# Substitutions in a minibinder against a GAF domain-containing protein

The target was a GAF domain-containing protein from Comamonadaceae.

Target sequence: MFLDYNPDDLDVRISELLVATCDSADPELPSAVPAVLRLLRTRLDMDVAFVSQIADGRRTIQAVDHAPGFDPLPAGTSDPVEETWCQHVIEGRLPERTENAAAYVKAGKAPDPGYPVGTLLSTPVRLPGGGVYGTLCCFSRGIHPEADIGRLRYTADLLASRLKPGTGKPASAG

Starting binder sequence: QDEISIEELELLIQAFRNFLYEEMEDEKRRRGMSEEDQEFLRELFNIFERFARRVIRRRLRRRRR

This is the structural model for those sequences.
């Protein structure tokens, strides 16, 4: 006998679970976000996956997973938005999927990140109320012509309810 | 901020299991979801279930103390 449930209700319940497991006041409960980033990075065969917050003119790395020996964007790293690839994607000036980011930098079409970037996926993390929290990004040093943006977009939508716009603190801060 | 109860977490785990077994099957037939996307969703829900069970175990330990 199937239980009848609405897919939108499931997304809400997943978001509640993510908040409960990621925003818990219990310091022994690990955040699920790094595990989600690791899944995304490994399934896309990439070197770095991160979620960022954009607030007060800055992009700040909130969580990151990376290949061993390559950590160009540690959690907490903060840069002015105009210097970030993320902001250009949000503004529609760069595509969400870029097969060869270095070519865009060489052509003067994108900011130079200061580290090697080949294939880059970047999508806004959009809150249900229409605001933009920041971005979910995934990139490799090499070229991956088959990298799929759909999984990145789904993951960004899933993470949106955990991350609040512009507060500087998670919703669980008390 | 209020923490989700153990009972609510158990209901969410059950809903995730129902989704994996039943909604995914229906979505496959109606929407043509790729096998790779289905496997990605299964792995994603397994992560959530694992963390939900950690929350349950931790809260039960606190009740014993």
């Amino acid at each position: 006998m199937f239980l009848d449930y609405n897919p939108d209700d499931l997304d809400v319940r997943i978001s509640e679970l993510l908040v409960a497991t990621c925003d818990s006041a219990d310091p022994e409960l690990p955040s699920a976000v790094p595990a989600v980033l690791r899944l995304l990075r490994t399934r896309l065969d990439m070197d770095v996956a991160f979620v960022s917050q954009i607030a007060d003119g800055r992009r700040t790395i909130q969580a990151v997973d990376h290949a061993p020996g390559f950590d160009p964007l540690p959690a907490g790293t903060s840069d002015p938005v105009e210097e970030t690839w993320c902001q250009h994607v949000i503004e529609g000036r760069l595509p969400e999927r870029t097969e060869n980011a270095a070519a865009y930098v060489k052509a003067g079409k994108a900011p130079d990140p200061g580290y090697p970037v080949g294939t880059l996926l970047s999508t806004p993390v959009r809150l249900p109320g229409g605001g933009v929290y920041g971005t979910l990004c995934c990139f490799s040093r090499g070229i991956h012509p088959e990298a799929d943006i759909g999984r990145l977009r789904y993951t960004a939508d899933l993470l949106a309810s955990r991350l609040k716009p512009g507060t500087g603190k998670p919703a669980s801060a008390g | 901020q209020d923490e989700i109860s153990i009972e609510e977490l158990e209901l969410l785990i059950q809903a995730f299991r129902n989704f994996l077994y039943e909604e995914m099957e229906d979505e496959k037939r109606r929407r043509g979801m790729s096998e790779e996307d289905q496997e990605f969703l299964r792995e994603l829900f397994n992560i959530f279930e694992r963390f939900a069970r950690r929350v349950i175990r931790r809260r039960l330990r606190r009740r014993r103390r």

Nothing was measured at the bench; every structure and every effect on binding was a computed prediction.

## Candidate 1

For arginine in place of the binder's Glu39 and valine in place of its Phe51, predicted binding was lower than for the starting design. Glu39 had formed a salt bridge with target Arg43, which arginine would tend to repel. Phe51, also on helix 2, had covered target Thr21, Pro30, Ser31 and Ala32, probably too broad a patch for valine.

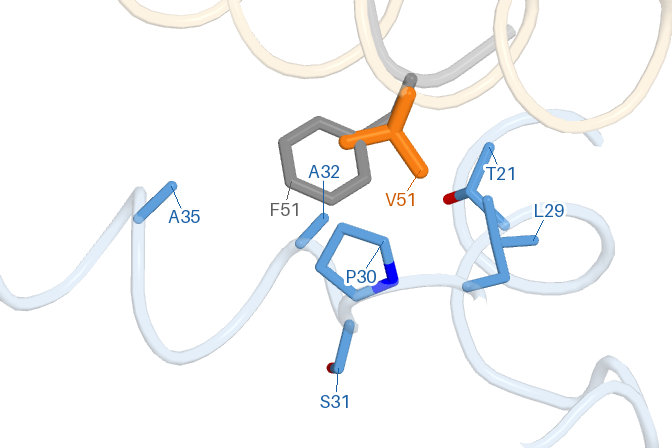
Valine in place of Phe51 near target Thr21, Pro30 and Ala32, with the old side chain gray, the new one orange and target residues blue. Dashes in these pictures mark polar contacts in a single prediction; the discussion ignores those that don't recur across predictions.

## Candidate 2

Following substitution of arginine in place of Leu44 and valine in place of Phe51, predicted binding was worse than for the running best. Leu44, on helix 2, had nestled among target Val36, Leu39, Tyr154 and Leu158. A charge would likely suit that hydrophobic site poorly, although the candidate could not be placed reliably and valine may have contributed.

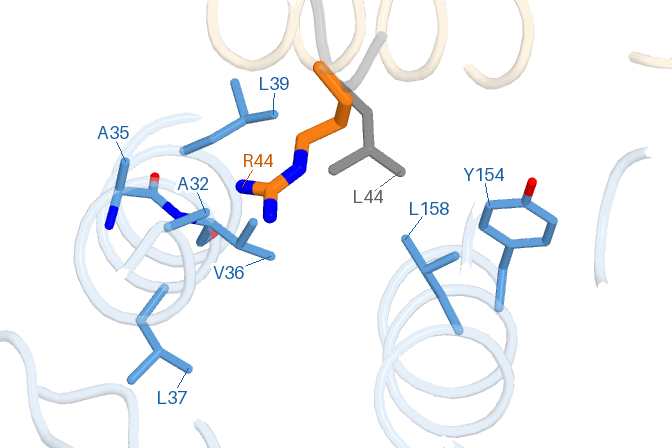
Arginine in place of Leu44, overlaid on the earlier pose, near target Val36, Leu39, Tyr154 and Leu158.

## Candidate 3

When aspartate in place of Glu36 and isoleucine in place of Arg50 were introduced, modelled binding weakened. On helix 2, Glu36 had paired with target Arg151, while Arg50 had only grazed target Ala35. Aspartate's shorter reach or the loss of a charged surface residue might have mattered, but no dependable structure emerged to settle it.

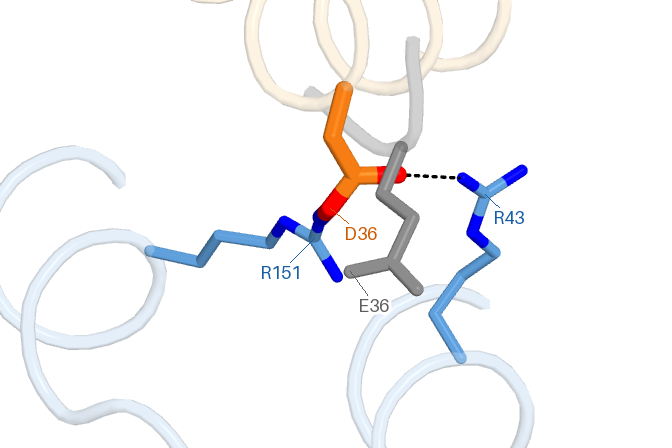
Aspartate in place of Glu36, near target Arg43 and Arg151.

## Candidate 4

For asparagine in place of Gln1 and valine in place of Phe51, computed binding was lower. The binder's terminal Gln1 had hydrogen-bonded to the backbone of target Ser172. Valine at position 51 was now common to three losses, which cast suspicion on it without isolating its effect.

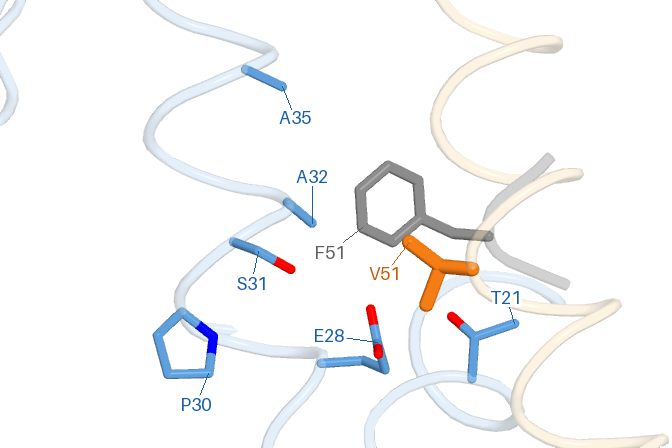
Valine in place of Phe51, near target Thr21, Pro30, Ser31 and Ala32.

## Candidate 5

Following substitution of isoleucine in place of Leu9 and valine in place of Phe40, predicted binding was far worse. Leu9, on helix 1, had merely brushed target Leu17, whereas Phe40, on helix 2, had lain against target Leu39, Leu40, Arg43 and Arg151. Removing that large ring seemed the likelier cause.

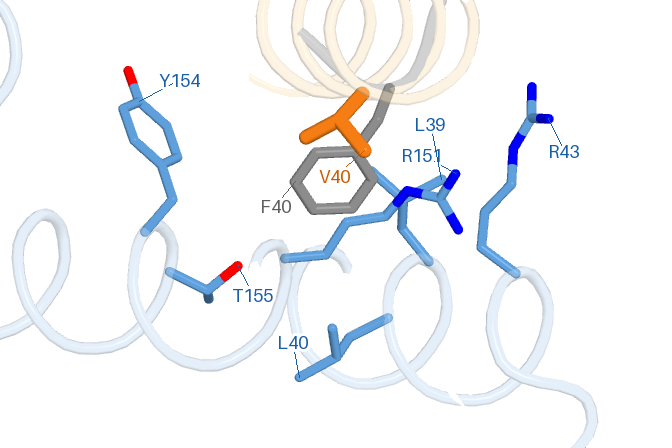
Valine in place of Phe40, overlaid on the earlier pose, near target Leu39, Leu40, Arg43 and Arg151.

## Candidate 6

When aspartate in place of Glu43 and isoleucine in place of Ala52 entered helix 2, predicted binding weakened. Glu43 had touched target Leu39 and formed a salt bridge with target Arg43, which aspartate might struggle to reach. Ala52 had lightly met target Leu17 and Thr21, where branched isoleucine may have fitted awkwardly.

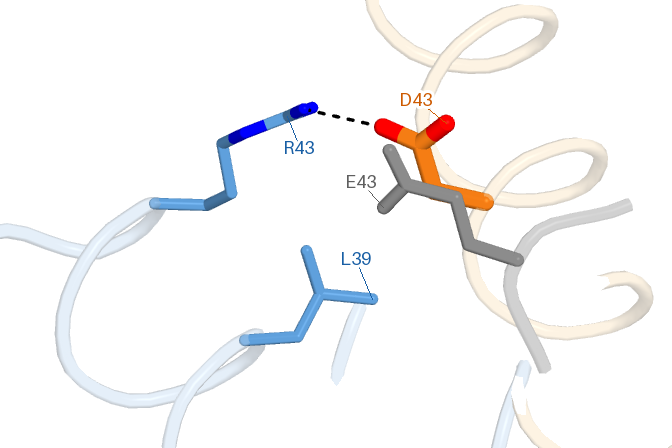
Aspartate in place of Glu43, near target Leu39 and Arg43.

## Candidate 7

For leucine in place of Glu23 and asparagine in place of Ala52, modelled binding was far lower, so the starting design remained the running best. Glu23, on helix 1, had made no lasting target contact. Asparagine, polar and less suited to helices than alanine, may have sat badly beside target Leu17, but these sparse contacts did not explain so large a loss.

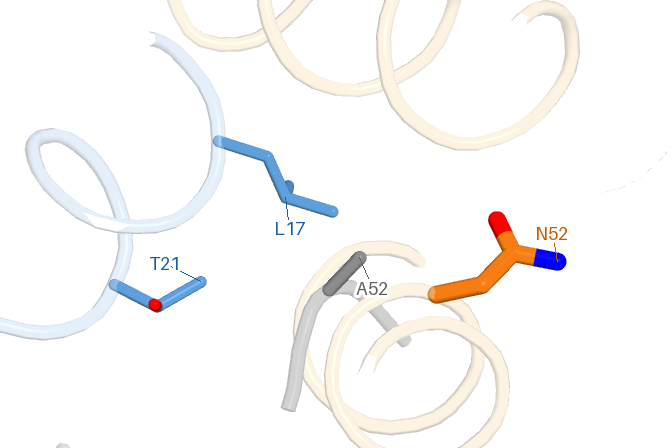
Asparagine in place of Ala52, overlaid on the earlier pose, near target Leu17 and Thr21.

## Candidate 8

Following substitution of methionine in place of Ile13 and leucine in place of Phe45, predicted binding was better, and this became the running best. Position 13, on helix 1, had no persistent target contact before or after. Position 45, on helix 2, traded a faint contact with target Tyr154 for one with target Leu158.

Elsewhere, binder Ala15 met target Leu10 and binder Leu44 met target Thr155, while binder Glu39 lost its salt bridge. The benefit may have been indirect, through a resettling of the helices.

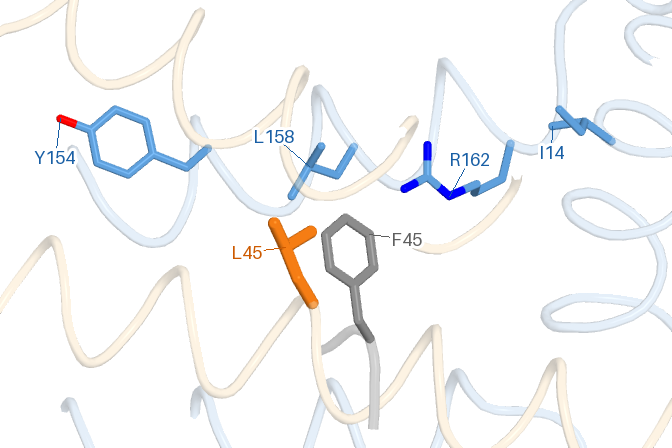
Leucine in place of Phe45, near target Tyr154 and Leu158.

## Candidate 9

When glutamine in place of Glu39 and histidine in place of Phe51 were introduced into the new running best, computed binding weakened. Gln39 gave up a marginal contact with target Arg43. His51 hydrogen-bonded to the backbone of target Ser31 but lost target Pro30 and Ala35, and binder Ala52 left target Leu17. The hydrogen bond apparently did not repay the lost packing.

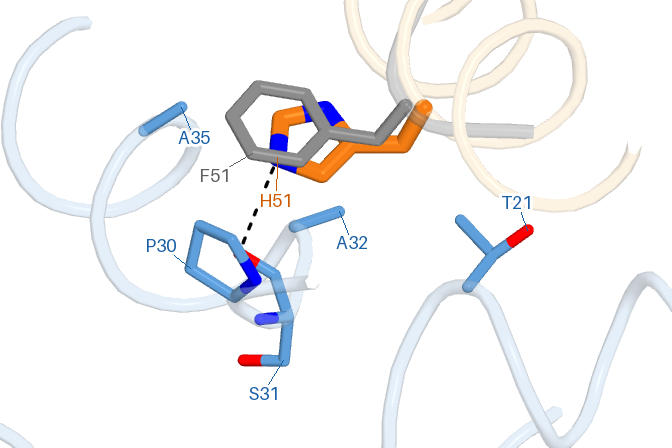
Histidine in place of Phe51, near target Pro30, Ser31, Ala32 and Ala35.

## Candidate 10

For lysine in place of Phe19 and leucine in place of Glu43, predicted binding was far lower, with no trustworthy placement on the target. Phe19, on helix 1, had rested against target Ile14, an unpromising neighbor for a charge. Leucine could not keep Glu43's salt bridge to target Arg43, so either substitution could have been costly.

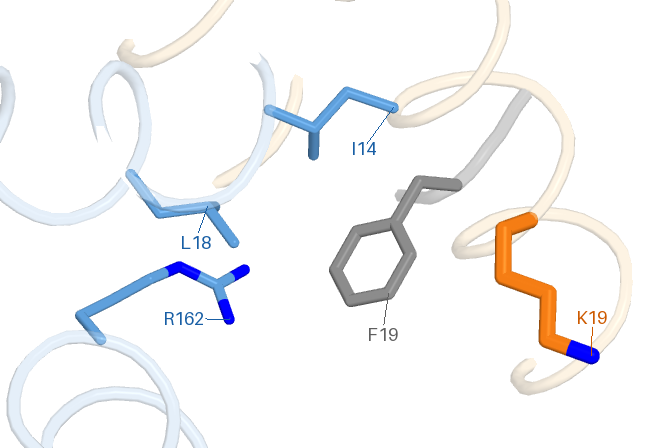
Lysine in place of Phe19, overlaid on the earlier pose, near target Ile14, Leu18 and Arg162.

## Candidate 11

Following substitution of lysine in place of Arg30 and leucine in place of Ile56, predicted binding was far better, and both were carried forward. Neither residue at position 30, on helix 1, engaged the target steadily. Leu56, on helix 2, kept isoleucine's contact with target Leu17, while binder Arg62 lost a salt bridge to target Asp26. Leucine favors helices more than isoleucine does, which may have helped, but the contacts did not explain the gain.

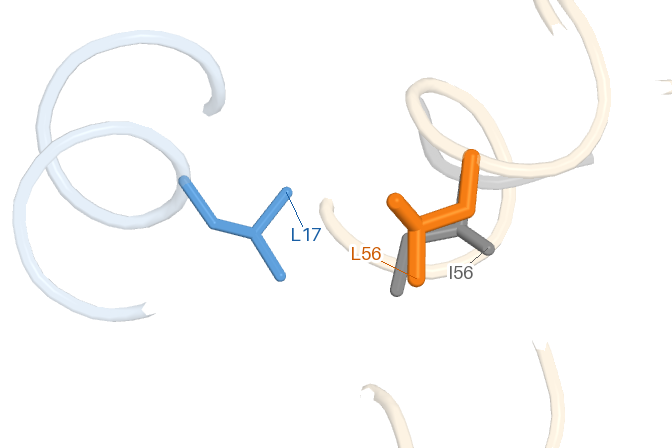
Leucine in place of Ile56, near target Leu17.

## Candidate 12

When arginine in place of Glu36 and glutamine in place of Phe51 were introduced, modelled binding weakened greatly. Arg36 replaced a salt bridge to target Arg151 with a glancing contact between like charges. Gln51 retained only target Ala32 from the ring's broad patch. Binder Phe48 also lost target Cys22, and binder Arg58 lost target Glu28, suggesting that helix 2 had loosened more widely.

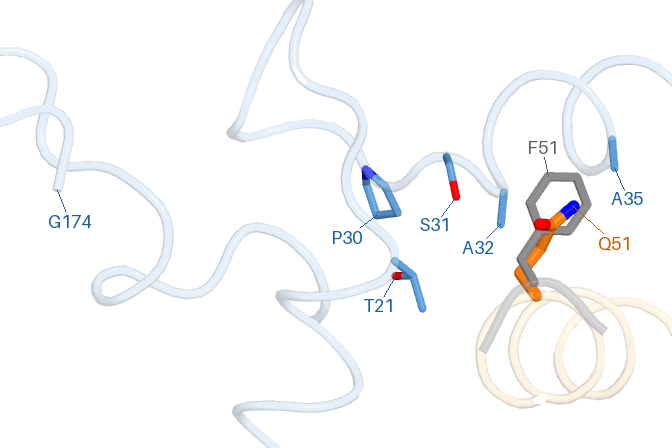
Glutamine in place of Phe51, near target Thr21, Pro30, Ser31, Ala32 and Ala35.

## Candidate 13

For tyrosine in place of Leu41 and aspartate in place of Phe48, predicted binding was far lower. On helix 2, Leu41 had leaned on target Tyr154, and Phe48 had sat among target Cys22, Ala32, Val36 and Arg162. A small charged group was probably a poor match for that largely nonpolar site, although the bulkier tyrosine could also have interfered.

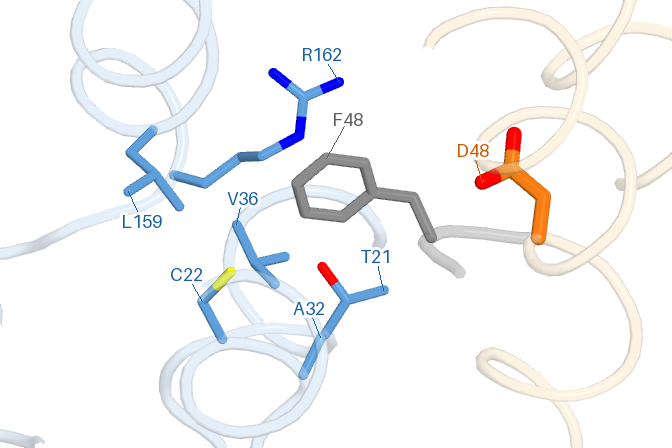
Aspartate in place of Phe48, overlaid on the earlier pose, near target Cys22, Ala32, Val36 and Arg162.

## Candidate 14

Following substitution of histidine in place of Phe19 and tyrosine in place of Arg31, both on helix 1, computed binding was better, giving a new running best. His19 preserved the ring contacts with target Ile14 and Leu18. Tyr31 stayed against target Tyr154, added target Arg153, and replaced a salt bridge to target Asp157 with a hydrogen bond.

Binder Lys30 now formed a salt bridge with that aspartate, and binder Glu27 also touched it. Binder Glu7 reached target Leu3, while binder Glu36 lost its bridge to target Arg151. Broader engagement of helix 1 plausibly explained the gain, though neither substitution was tested alone.

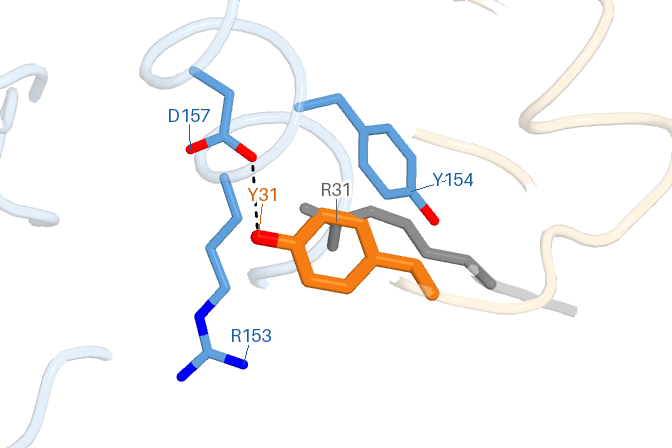
Tyrosine in place of Arg31, near target Arg153, Tyr154 and Asp157.

## Candidate 15

When glycine in place of Ala15 and leucine in place of Glu27 entered helix 1, predicted binding was essentially unchanged, and neither was kept. Leu27 removed a like-charge encounter with target Asp157 and settled against target Tyr154 and Leu158. Gly15 lost target Leu10 and only skimmed target Ile14. Gains and losses may have cancelled.

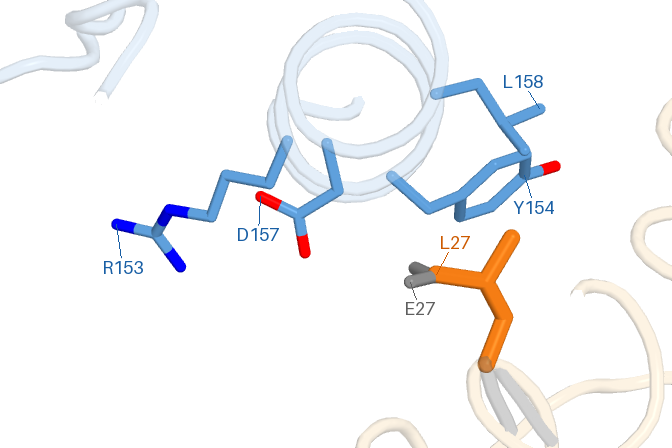
Leucine in place of Glu27, near target Tyr154, Asp157 and Leu158.

## Candidate 16

For proline in place of Asp37 and tyrosine in place of Glu43, modelled binding was far lower. Asp37, although near target Asp148, had made a salt bridge with target Arg151 and a hydrogen bond with target Tyr154. Glu43 had paired with target Arg43. Removing both acids probably cost these interactions, and proline may also have disturbed helix 2.

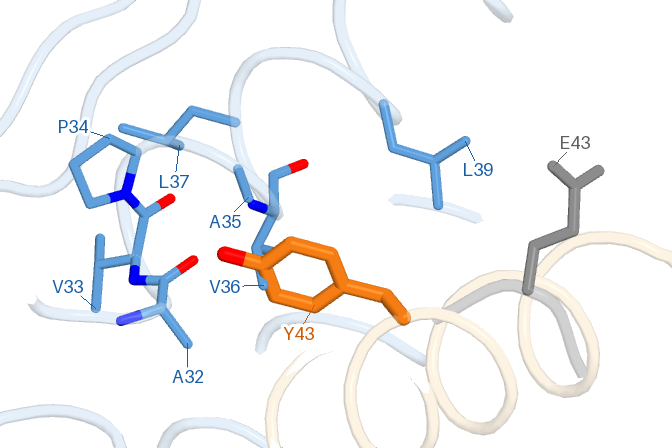
Tyrosine in place of Glu43, overlaid on the earlier pose, near target Ala35, Val36 and Leu39.

## Candidate 17

Following substitution of aspartate in place of Glu27 and valine in place of Leu45, predicted binding was worse. Asp27 kept a negative charge near target Asp157 without glutamate's packing, and Val45 lost a light contact with target Leu158. Although binder Leu44 gained target Leu39, binder Glu23, Lys30 and Asp37 each lost an interaction. The shorter side chains may have supported this region less well.

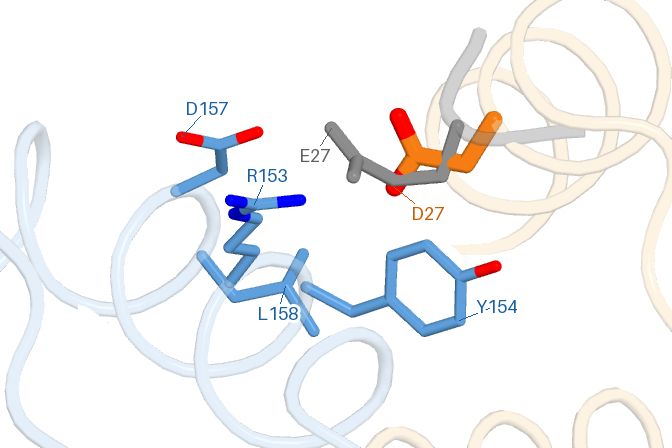
Aspartate in place of Glu27, near target Tyr154, Asp157 and Leu158.

## Candidate 18

When methionine in place of Leu11 and leucine in place of Ala15 entered helix 1, computed binding held about steady, and the running best stood. Met11 kept target Tyr5 but lost target Leu3, which binder Glu7 also left. Leu15 touched target Leu10 and Ile14 just as alanine had, so its extra bulk found no new partner.

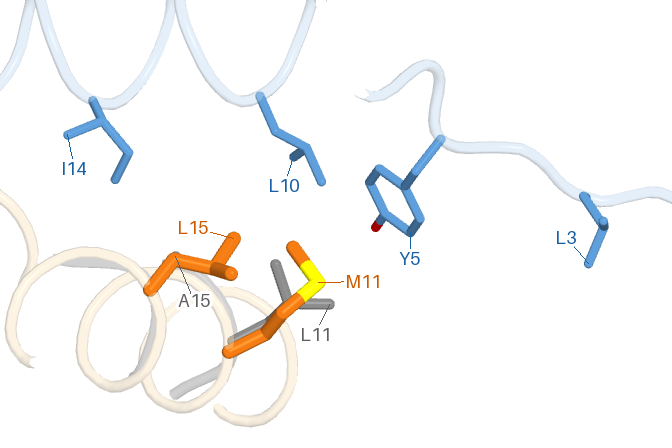
Methionine in place of Leu11 and leucine in place of Ala15, near target Leu3, Tyr5, Leu10 and Ile14.

## The best design

Candidate 14 was the overall best, with a confidently modelled interface and far better predicted binding than the starting design. It carried Met13, His19, Lys30, Tyr31, Leu45 and Leu56.

Final binder sequence: QDEISIEELELLMQAFRNHLYEEMEDEKRKYGMSEEDQEFLRELLNIFERFARRVLRRRLRRRRR

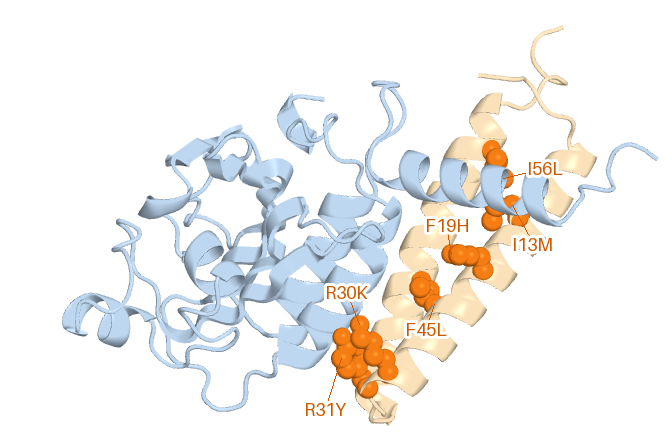
The whole final complex, with the target pale blue, the binder pale orange and the side chains that differ from the start as orange spheres.

## What this target wants from a binder

Because substitutions came in pairs, the preferences of individual positions remained inferences. The predictions favored a hydrophobic face on helix 2, with large rings at binder positions 40, 48 and 51 and aliphatic side chains at 44 and 47. This face covered target Ala32, Val36, Leu39 and Leu158, while binder Ala52, Val55 and Leu56 gathered around target Leu17. Acids at binder positions 37 and 43 suited target Arg151 and Arg43.

On helix 1, the favored design set the rings of Phe16 and His19 against target Ile14 and Leu18, and offered Lys30 and Tyr31 as polar partners for target Asp157. Binder positions 11 and 15 appeared more tolerant.

The predictions argued against shrinking binder Phe40 or Phe51, making position 51 polar, placing charges at 19, 44 or 48, enlarging Ala52, or replacing Glu43. They favored keeping the hydrophobic core and its flanking salt bridges intact while adjusting the residues around them.